The target is the centrosomal protein of 170 kDa-like from Penaeus, possibly a single domain of it. The binder is an 83-residue minibinder whose three helices are joined by loops.

Target sequence: MDDTQALECTQALPADWDEDDDNNSGEKRIVAWLEIEGVRHEIFEGETKIGRDQATCGIVLQNKVLSKEHALFDIEGETHTLADLGSMNKTRIGKMVLKPKVRYALHGEEQIRFGDIRAKYIINEKWLFHYVDYGLLC

Starting design: SPLSAKELPRRIIRLAREARRSGMSRKQIREIAERALEAIKEGREILRKLGIPAPANESASEPEIRMYREAIRIFEEAIRANQ

Structure prediction before any mutation:
């Protein structure tokens, strides 16, 4: 039995999915929120920096406790990570101080500190229905 | 081979298609997805209770893999039971 070629609908690759799945009224999908002092900052697929620098950070807070580029959220698929970018006042998950430039996994509901600024990381769990709906289109 | 957070979406897409081809309605498939989501939420709470942040790897941790496998199992069992 020779299985030389089999082309099916299963060729819808994840990369095509990620780049072309703008089905929800043309808006980017929120994959998580970073809650700081009751304000939820939206986080999308890919990289998002937090810091004081308006030109390079997606989440900008004008607080001298933050470095210009303090920390980096990086979300690829359902992998959520946080890295400290060598900040002056450090980044913490719970009580643990992050090593600079090391990516740490986030699983949702973490208490994060950028210096003494408290934040909570909230994963948008509705992603599962999004993938189910995509499968049902084919 | 271990599941990863990157592979889970592809597996869910395929399972949804398989469920539909087996004759399940969209409503039935959504109900399966709701159960799978609850398993994922429970798994994330367990991961948080482990309490020590760890450097991320290319591969998922063992508790993370178990969480993803449980979600997959819920779909697979529902499809099997429909036959």
């Amino acid at each position: 039995m020779d299985d030389t070629q089999a082309l099916e609908c299963t060729q819808a690759l994840p990369a095509d999915w990620d780049e072309d799945d703008d089905n929800n009224s043309g808006e980017k999908r929120i994959v998580a929120w970073l809650e700081i002092e009751g304000v939820r900052h939206e986080i999308f697929e890919g990289e998002t920096k937090i810091g004081r620098d308006q030109a390079t950070c997606g989440i900008v807070l004008q607080n001298k406790v933050l470095s210009k580029e303090h920390a980096l959220f990086d979300i690829e698929g359902e992998t959520h990570t946080l890295a400290d970018l060598g900040s002056m006042n450090k980044t913490r998950i719970g009580k643990m101080v992050l090593k600079p430039k090391v990516r740490y996994a986030l699983h949702g509901e973490e208490q994060i500190r950028f210096g003494d600024i408290r934040a909570k990381y909230i994963i948008n769990e509705k992603w599962l229905f999004h993938y189910v709906d995509y499968g049902l289109l084919c | 081979s271990p599941l990863s957070a990157k592979e889970l979406p592809r597996r869910i897409i395929r399972l949804a298609r398989e469920a539909r081809r087996s004759g399940m309605s969209r409503k039935q498939i959504r109900e399966i997805a709701e159960r799978a989501l609850e398993a994922i939420k429970e798994g994330r709470e367990i991961l948080r209770k482990l309490g020590i942040p760890a450097p991320a790897n290319e591969s998922a941790s063992e508790p993370e893999i178990r969480m993803y496998r449980e979600a997959i199992r819920i779909f697979e069992e529902a499809i099997r039971a429909n036959q």

In the starting model, helix 1 of the binder lies along the target's C-terminal segment. Its L8, P9, I12 and I13 rest on a greasy, aromatic patch formed by target W127, L128, Y131, V132 and Y134, while R17 and R20 reach the target's tail. Helix 2 continues the contact: binder L37 meets target L128 and F129, and R44 forms a salt bridge with target E125. The loop after helix 2 places P53 on target I93 and M96, P55 on V102 and Y104, and A54 and A56 in backbone hydrogen bonds with A105 and R103. Helix 3 adds little beyond E64 and F75.

The structures and the binding effects alike were computed, the latter from a model's own scoring of the interface; nothing here was measured in a laboratory.

## Mutant 1: I29Y + R44I

Combining I29Y and R44I, both in helix 2, made the modelled interaction much weaker, so the starting design remained the current lead. I29 had rested on target L136, and R44 had paired with target E125 while touching H107 and I123. The mutant gave no trustworthy arrangement, so its new contacts can't be read. One likely factor is that isoleucine, being uncharged, cannot replace arginine's salt bridge.

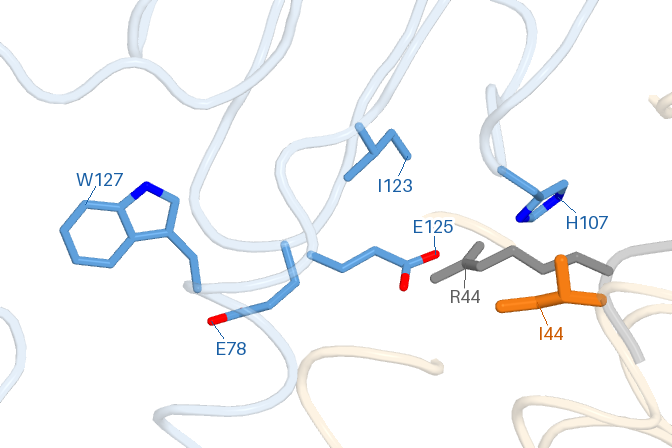
R44I in close-up, with the old side chain in gray, the new one in orange and target residues E78, H107, I123, E125 and W127 in blue. The close-ups each come from a single predicted structure, whose polar contacts are dashed; the discussion ignores those that don't recur across predictions.

## Mutant 2: A54R

With A54R, in the loop after helix 2, the modelled interaction got stronger, and the mutation was carried forward. The backbone hydrogen bond between residue 54 and target A105 was there before and after. The arginine side chain itself showed no listed contact, and the small gains elsewhere, such as binder K6 touching target T79, don't clearly explain the improvement.

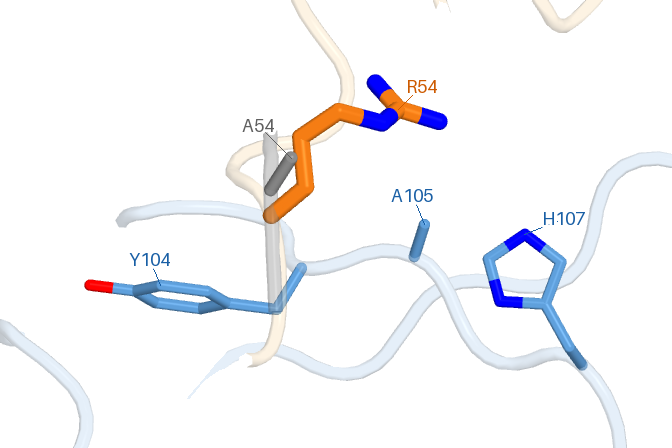
A54R in close-up, beside target residues Y104, A105 and H107.

## Mutant 3: R20F + I29W

Placing two aromatics, R20F in helix 1 and I29W in helix 2, left the modelled interaction much weaker; A54R stayed the current lead. R20 had hydrogen-bonded to the backbone of target L136, but F20 turned to L13 and Y131. W29 left V132 and L136 for Y131, and the whole binder shifted. Phenylalanine cannot make arginine's hydrogen bond, which probably contributed.

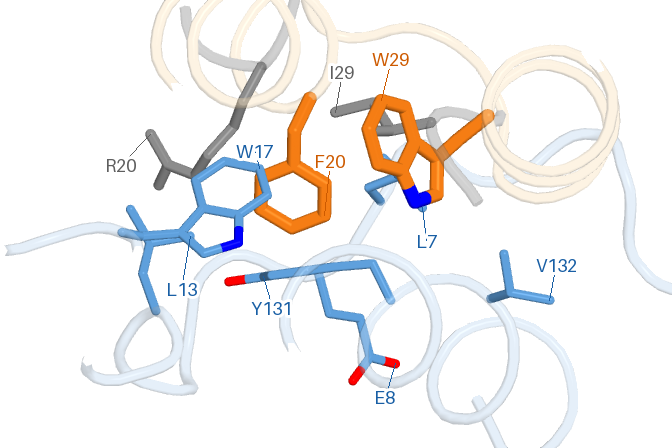
R20F and I29W in close-up, the old binder laid onto the new pose, with target residues L7, E8, L13, W17, Y131 and V132.

## Mutant 4: L37E

The single mutation L37E, in the middle of helix 2, weakened the modelled interaction greatly and was dropped. L37 had sat against target W127, L128 and F129. E37 kept L128 and gained a salt bridge with target K126, plus hydrogen bonds to the backbone of L128 and F129, yet nearby A33 and E34 lost F129. A likely reason is that a full negative charge suits this greasy surface, with target E125 close by, poorly.

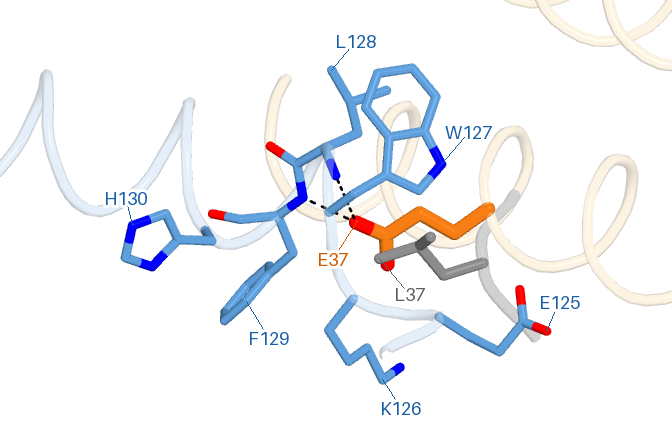
L37E in close-up, with target residues E125, K126, W127, L128, F129 and H130.

## Mutant 5: R54A + A56G

Trimming the loop with R54A and A56G made the modelled interaction weaker, and the current lead was kept. Residue 54 lost its backbone hydrogen bond with target A105, leaving only faint contact, and residue 56 lost both its backbone bond with R103 and any steady contact. The binder also shifted. Losing those two backbone bonds is the probable cause, though the mutations weren't separated.

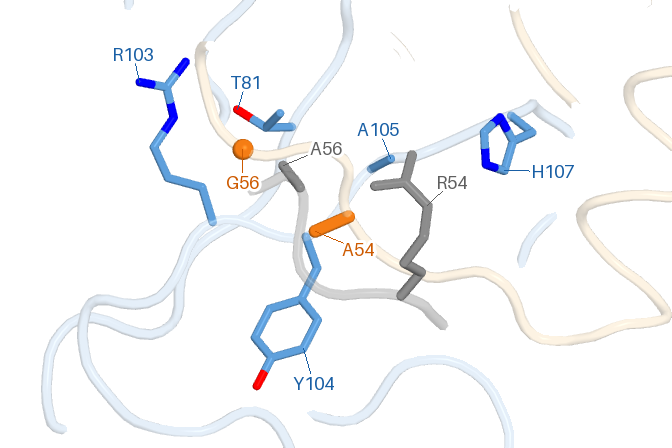
R54A and A56G in close-up, with target residues T81, R103, Y104, A105 and H107.

## Mutant 6: R26D

Reversing a charge in helix 2 with R26D left the modelled interaction about where it was, so the lead did not change. R26 had touched target W17 and L137; D26 touched L136 instead. The pose moved, with contacts at the start of helix 1 traded rather than simply lost. The arginine's charge was apparently not essential here.

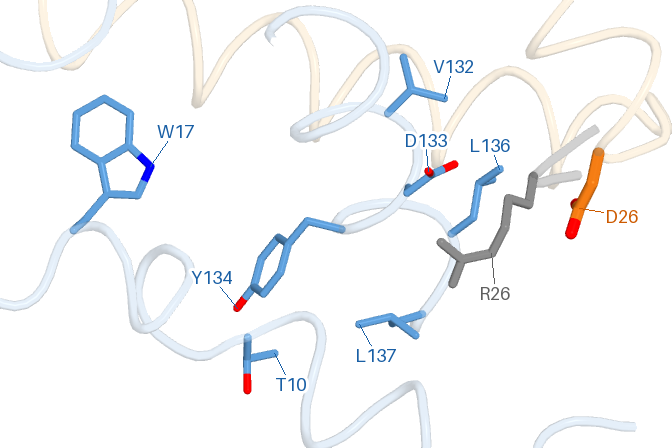
R26D in close-up, with target residues T10, W17, V132, D133, Y134, L136 and L137.

## Mutant 7: P53V + Y68R

P53V in the loop and Y68R in helix 3 together gave a stronger modelled interaction, and both joined the current lead. V53 kept the target's I93 and M96 and added Y104. Residue 68 had only a faint contact either way, with target W127 before and H107 after. Valine's greasy side chain plausibly suits its hydrophobic neighbors, but the pair was never split, so R68 may share the credit.

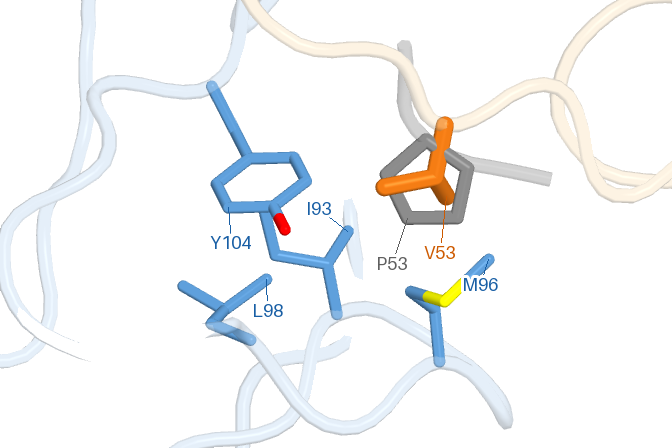
P53V in close-up, with target residues I93, M96, L98 and Y104.

## Mutant 8: L37H + V53I

Testing L37H with V53I brought no real change in the modelled interaction, and the lead stood. H37 gave up target L128 but kept E125 and F129, adding a hydrogen bond to the backbone of E125. I53 held I93 and M96 but lost Y104. Histidine, aromatic and usually uncharged, may be easier to accommodate at 37 than glutamate was.

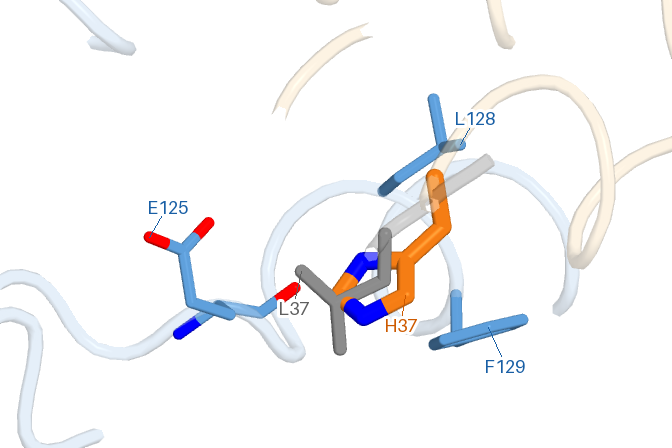
L37H in close-up, with target residues E125, L128 and F129.

## Mutant 9: R54E + P55L

R54E and P55L, neighbors in the loop, yielded a weaker modelled interaction and were not kept. E54 formed a salt bridge with target K99 but lost the backbone bond with A105. L55 left V102 and Y104 for T81, gaining a backbone bond with R103. As the pose shifted, V53 lost I93 and R44 lost H107. The new charge pair seemingly did not repay those losses.

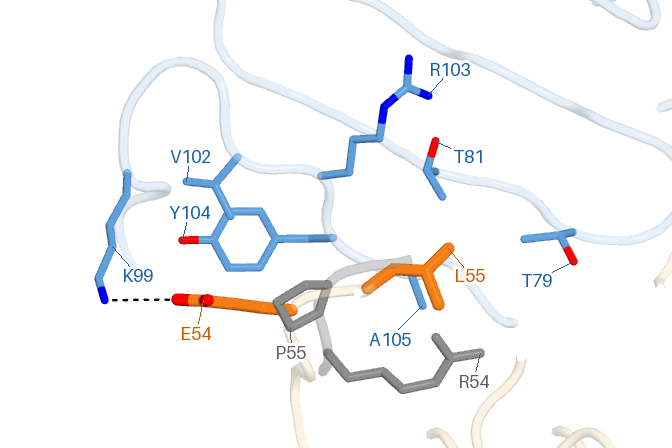
R54E and P55L in close-up, with target residues T79, T81, K99, V102, R103, Y104 and A105.

## Mutant 10: R26Q + E64D

The next pair, R26Q in helix 2 and E64D in helix 3, also came out weaker in the model, leaving the lead as it was. Q26 still rested on target L136, as R26 had. D64, however, lost the hydrogen bond to target H107 and hardly reached it. Aspartate's shorter side chain is a plausible reason, though the glutamine cannot be ruled out.

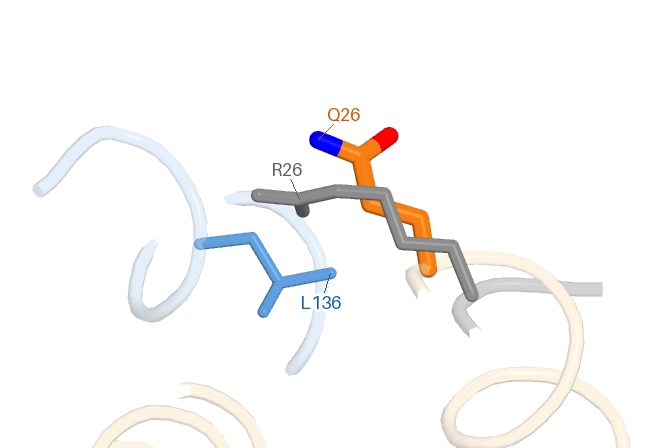
R26Q in close-up, with target residue L136.

## Mutant 11: P9R + R54L

P9R in helix 1, paired with R54L in the loop, made the modelled interaction much weaker, and neither was retained. P9 had touched target E78 and Y131; R9 kept only Y131. L54 preserved the backbone bond with A105. Binder R44 and R68 gained salt bridges with E78, while E64 lost H107. Replacing compact proline with a long, flexible side chain may have disturbed this spot, but the contacts don't settle it.

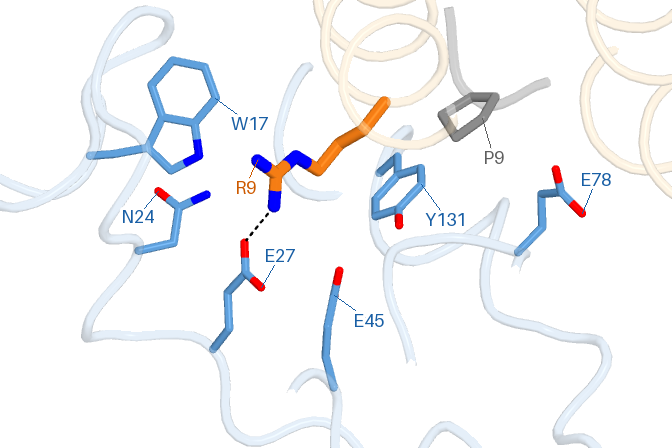
P9R in close-up, with target residues W17, N24, E27, E45, E78 and Y131.

## Mutant 12: R26F

An aromatic at the same helix 2 site, R26F, left the modelled interaction essentially unchanged, and the lead was retained. F26 rested on target L136 just as R26 had, while nearby R30 gained a salt bridge with target D133. Keeping the contact with L136 may be why so large a change in polarity mattered little.

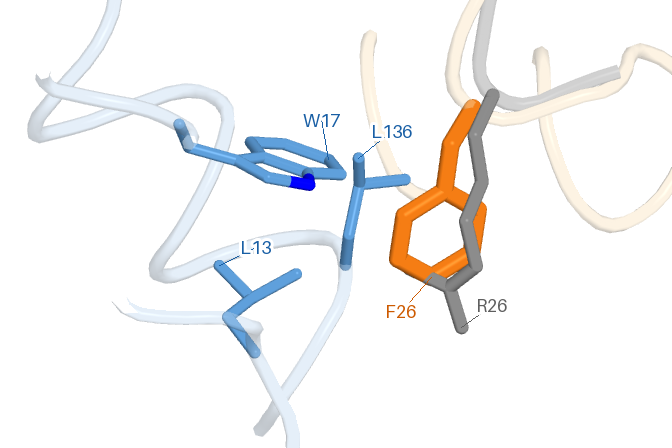
R26F in close-up, with target residues L13, W17 and L136.

## Mutant 13: I12W + P55F

I12W in helix 1 with P55F in the loop weakened the modelled interaction sharply, so the lead carried on. I12 had nestled against target L128, Y131 and V132, and P55 against V102 and Y104. No reliable arrangement emerged for the mutant, so the fate of those contacts is unknown. Tryptophan's bulk may simply have been too much for the space isoleucine filled.

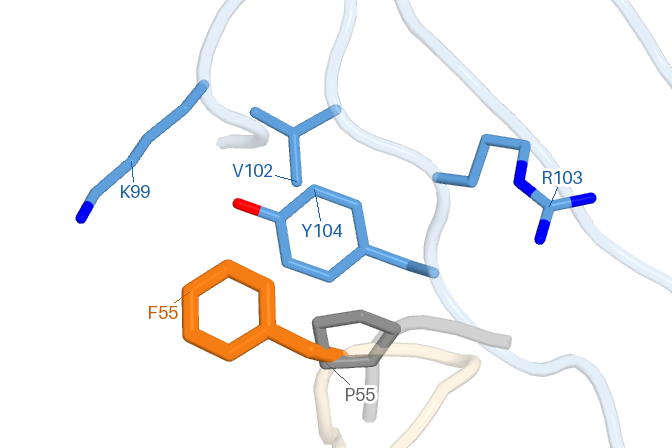
P55F in close-up, with target residues K99, V102, R103 and Y104.

## Mutant 14: R21E + R30Y

With R21E in helix 1 and R30Y in helix 2, the modelled interaction became stronger, and both mutations entered the current lead. R30 had rested on target F129; Y30 moved to V132 and D133, with a hydrogen bond to D133. Residue 21 had no steady contact before or after. Tyrosine offers both a ring and a polar hydroxyl, which probably suits this mixed spot, but R21E may have contributed too.

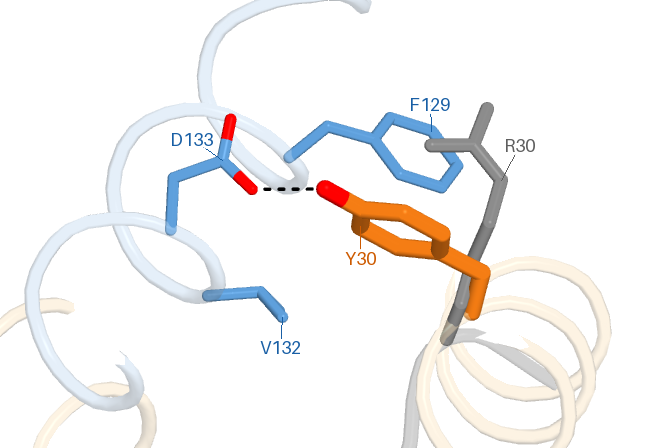
R30Y in close-up, with target residues F129, V132 and D133.

## Mutant 15: E34V + A36P

E34V and A36P, both within helix 2, drove the modelled interaction much lower and were discarded. V34 swapped target F129 for V132, and P36 lost the faint contact A36 had made with L128. The binder shifted, and A16 lost G135. Proline tends to disrupt the middle of a helix, a likely cause here, although E34V was not tested alone.

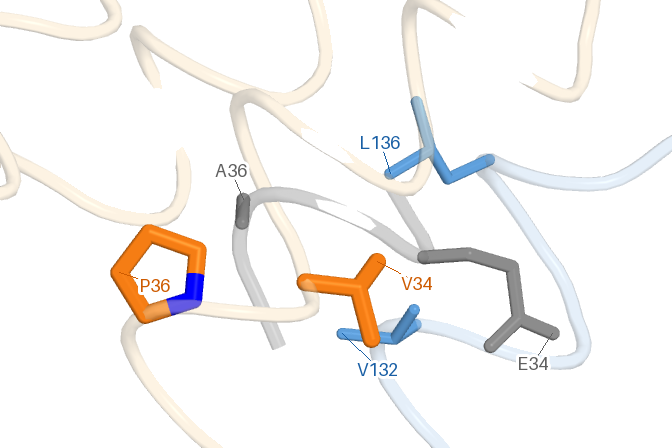
E34V and A36P in close-up, the old binder laid onto the new pose, with target residues V132 and L136.

## Mutant 16: R20L + E64D

R20L in helix 1 and E64D in helix 3 gave a much weaker modelled interaction, and the lead remained in place. L20 still touched target L136 but lost the hydrogen bond to its backbone; R26 formed one instead. D64 kept its hydrogen bond to H107 but not the closer packing. The pose shifted, and L37 lost E125. Leucine's lack of a polar group probably hurt at position 20.

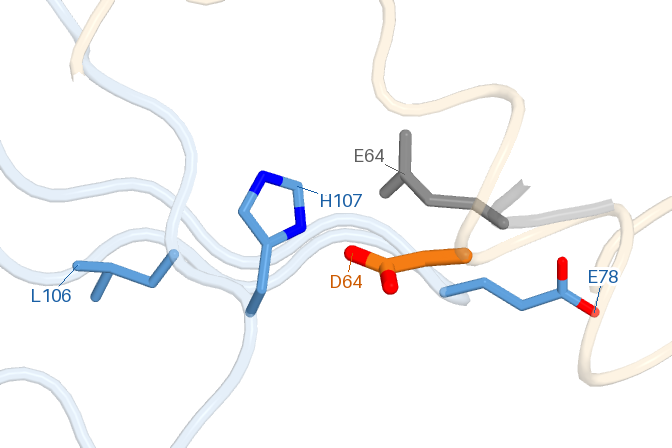
E64D in close-up, the old binder laid onto the new pose, with target residues E78, L106 and H107.

## Mutant 17: A16L + E64M

A16L in helix 1, joined by E64M in helix 3, left the modelled interaction far weaker, and the lead was unchanged. A16 had fitted against target V132 and G135; L16 met Y131 and V132. M64 lost H107 altogether. The binder moved, and L8, P9 and I12 lost contacts with W127 or Y131. The larger leucine may have pushed helix 1 out of place.

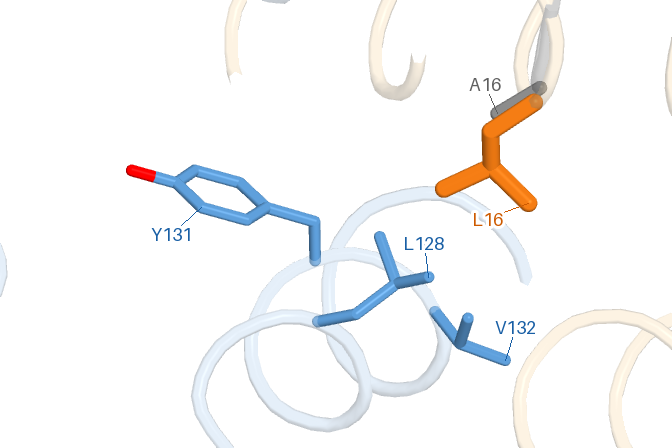
A16L in close-up, the old binder laid onto the new pose, with target residues L128, Y131 and V132.

## Mutant 18: P9M + R54Y

P9M in helix 1 with R54Y in the loop made the modelled interaction much weaker, so neither was adopted. M9 lost target E78 but touched G77, W127 and Y131. Y54 kept the backbone bond with A105 and added a hydrogen bond to H107. Meanwhile, L8 lost W127, and I12 lost W127 and V132. The new contacts perhaps came at the expense of that greasy patch.

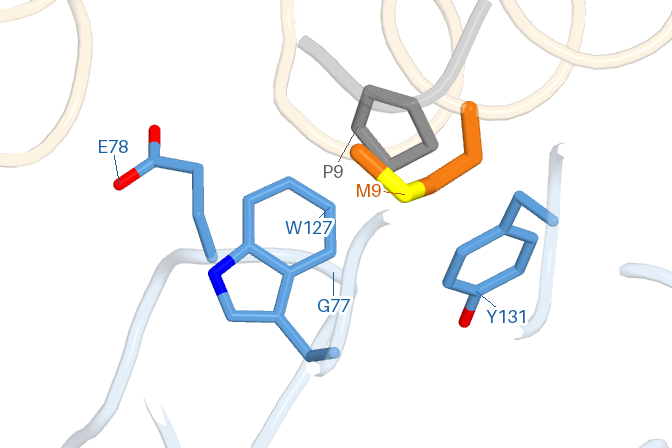
P9M in close-up, with target residues G77, E78, W127 and Y131.

## The best design and what the target wants

The overall best is the lead that emerged from R21E + R30Y. It carries R21E, R30Y, P53V, A54R and Y68R, and its modelled interaction is much stronger than the starting design's.

Final design: SPLSAKELPRRIIRLAREARESGMSRKQIYEIAERALEAIKEGREILRKLGIVRPANESASEPEIRMRREAIRIFEEAIRANQ

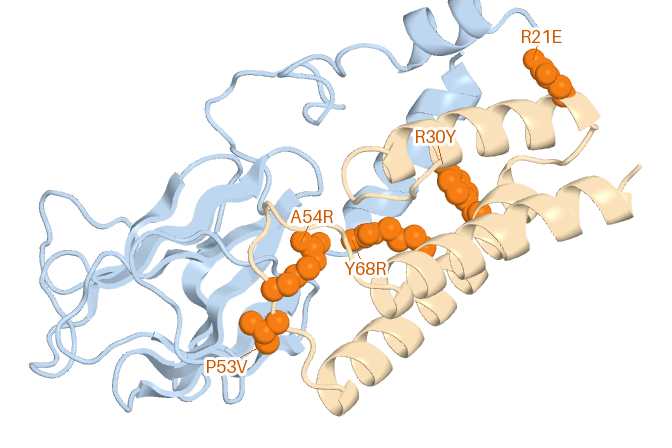
The whole final complex, with the target in pale blue, the binder in pale orange and the side chains that differ from the start as orange spheres.

The predictions favor a binder whose helix 1 sets compact, greasy side chains against target W127, L128, Y131 and V132. That means leucine at 8, proline at 9, isoleucine at 12 and 13, and alanine at 16. Larger replacements at 9, 12 and 16 all did badly, though always alongside a second mutation. Arginine at 20 looks worth keeping for its hydrogen bond to the backbone of target L136, since both greasy replacements came with large losses.

In helix 2, position 37 needs a side chain that tolerates the surface around target L128 and F129: leucine works, histidine seems acceptable, and glutamate is best avoided. Tyrosine at 30 is favored beside target D133, with some doubt because R21E came with it. Position 26 is forgiving, at least to aspartate and phenylalanine. Arginine at 44 pairs with target E125, and proline inside this helix is a risk.

In the loop, small greasy residues suit position 53, near target I93 and M96. Arginine at 54 has the clearest support, having been tested alone, though the reason remains unclear. Proline at 55 and alanine at 56 are the safer choices, as the changes tried there fared worse in combination. In helix 3, glutamate at 64 reaches target H107, and every pairing that replaced it lost ground. Above all, a new salt bridge or extra contact was no guarantee of a stronger prediction when it disturbed the greasy patch or the loop's backbone bonds.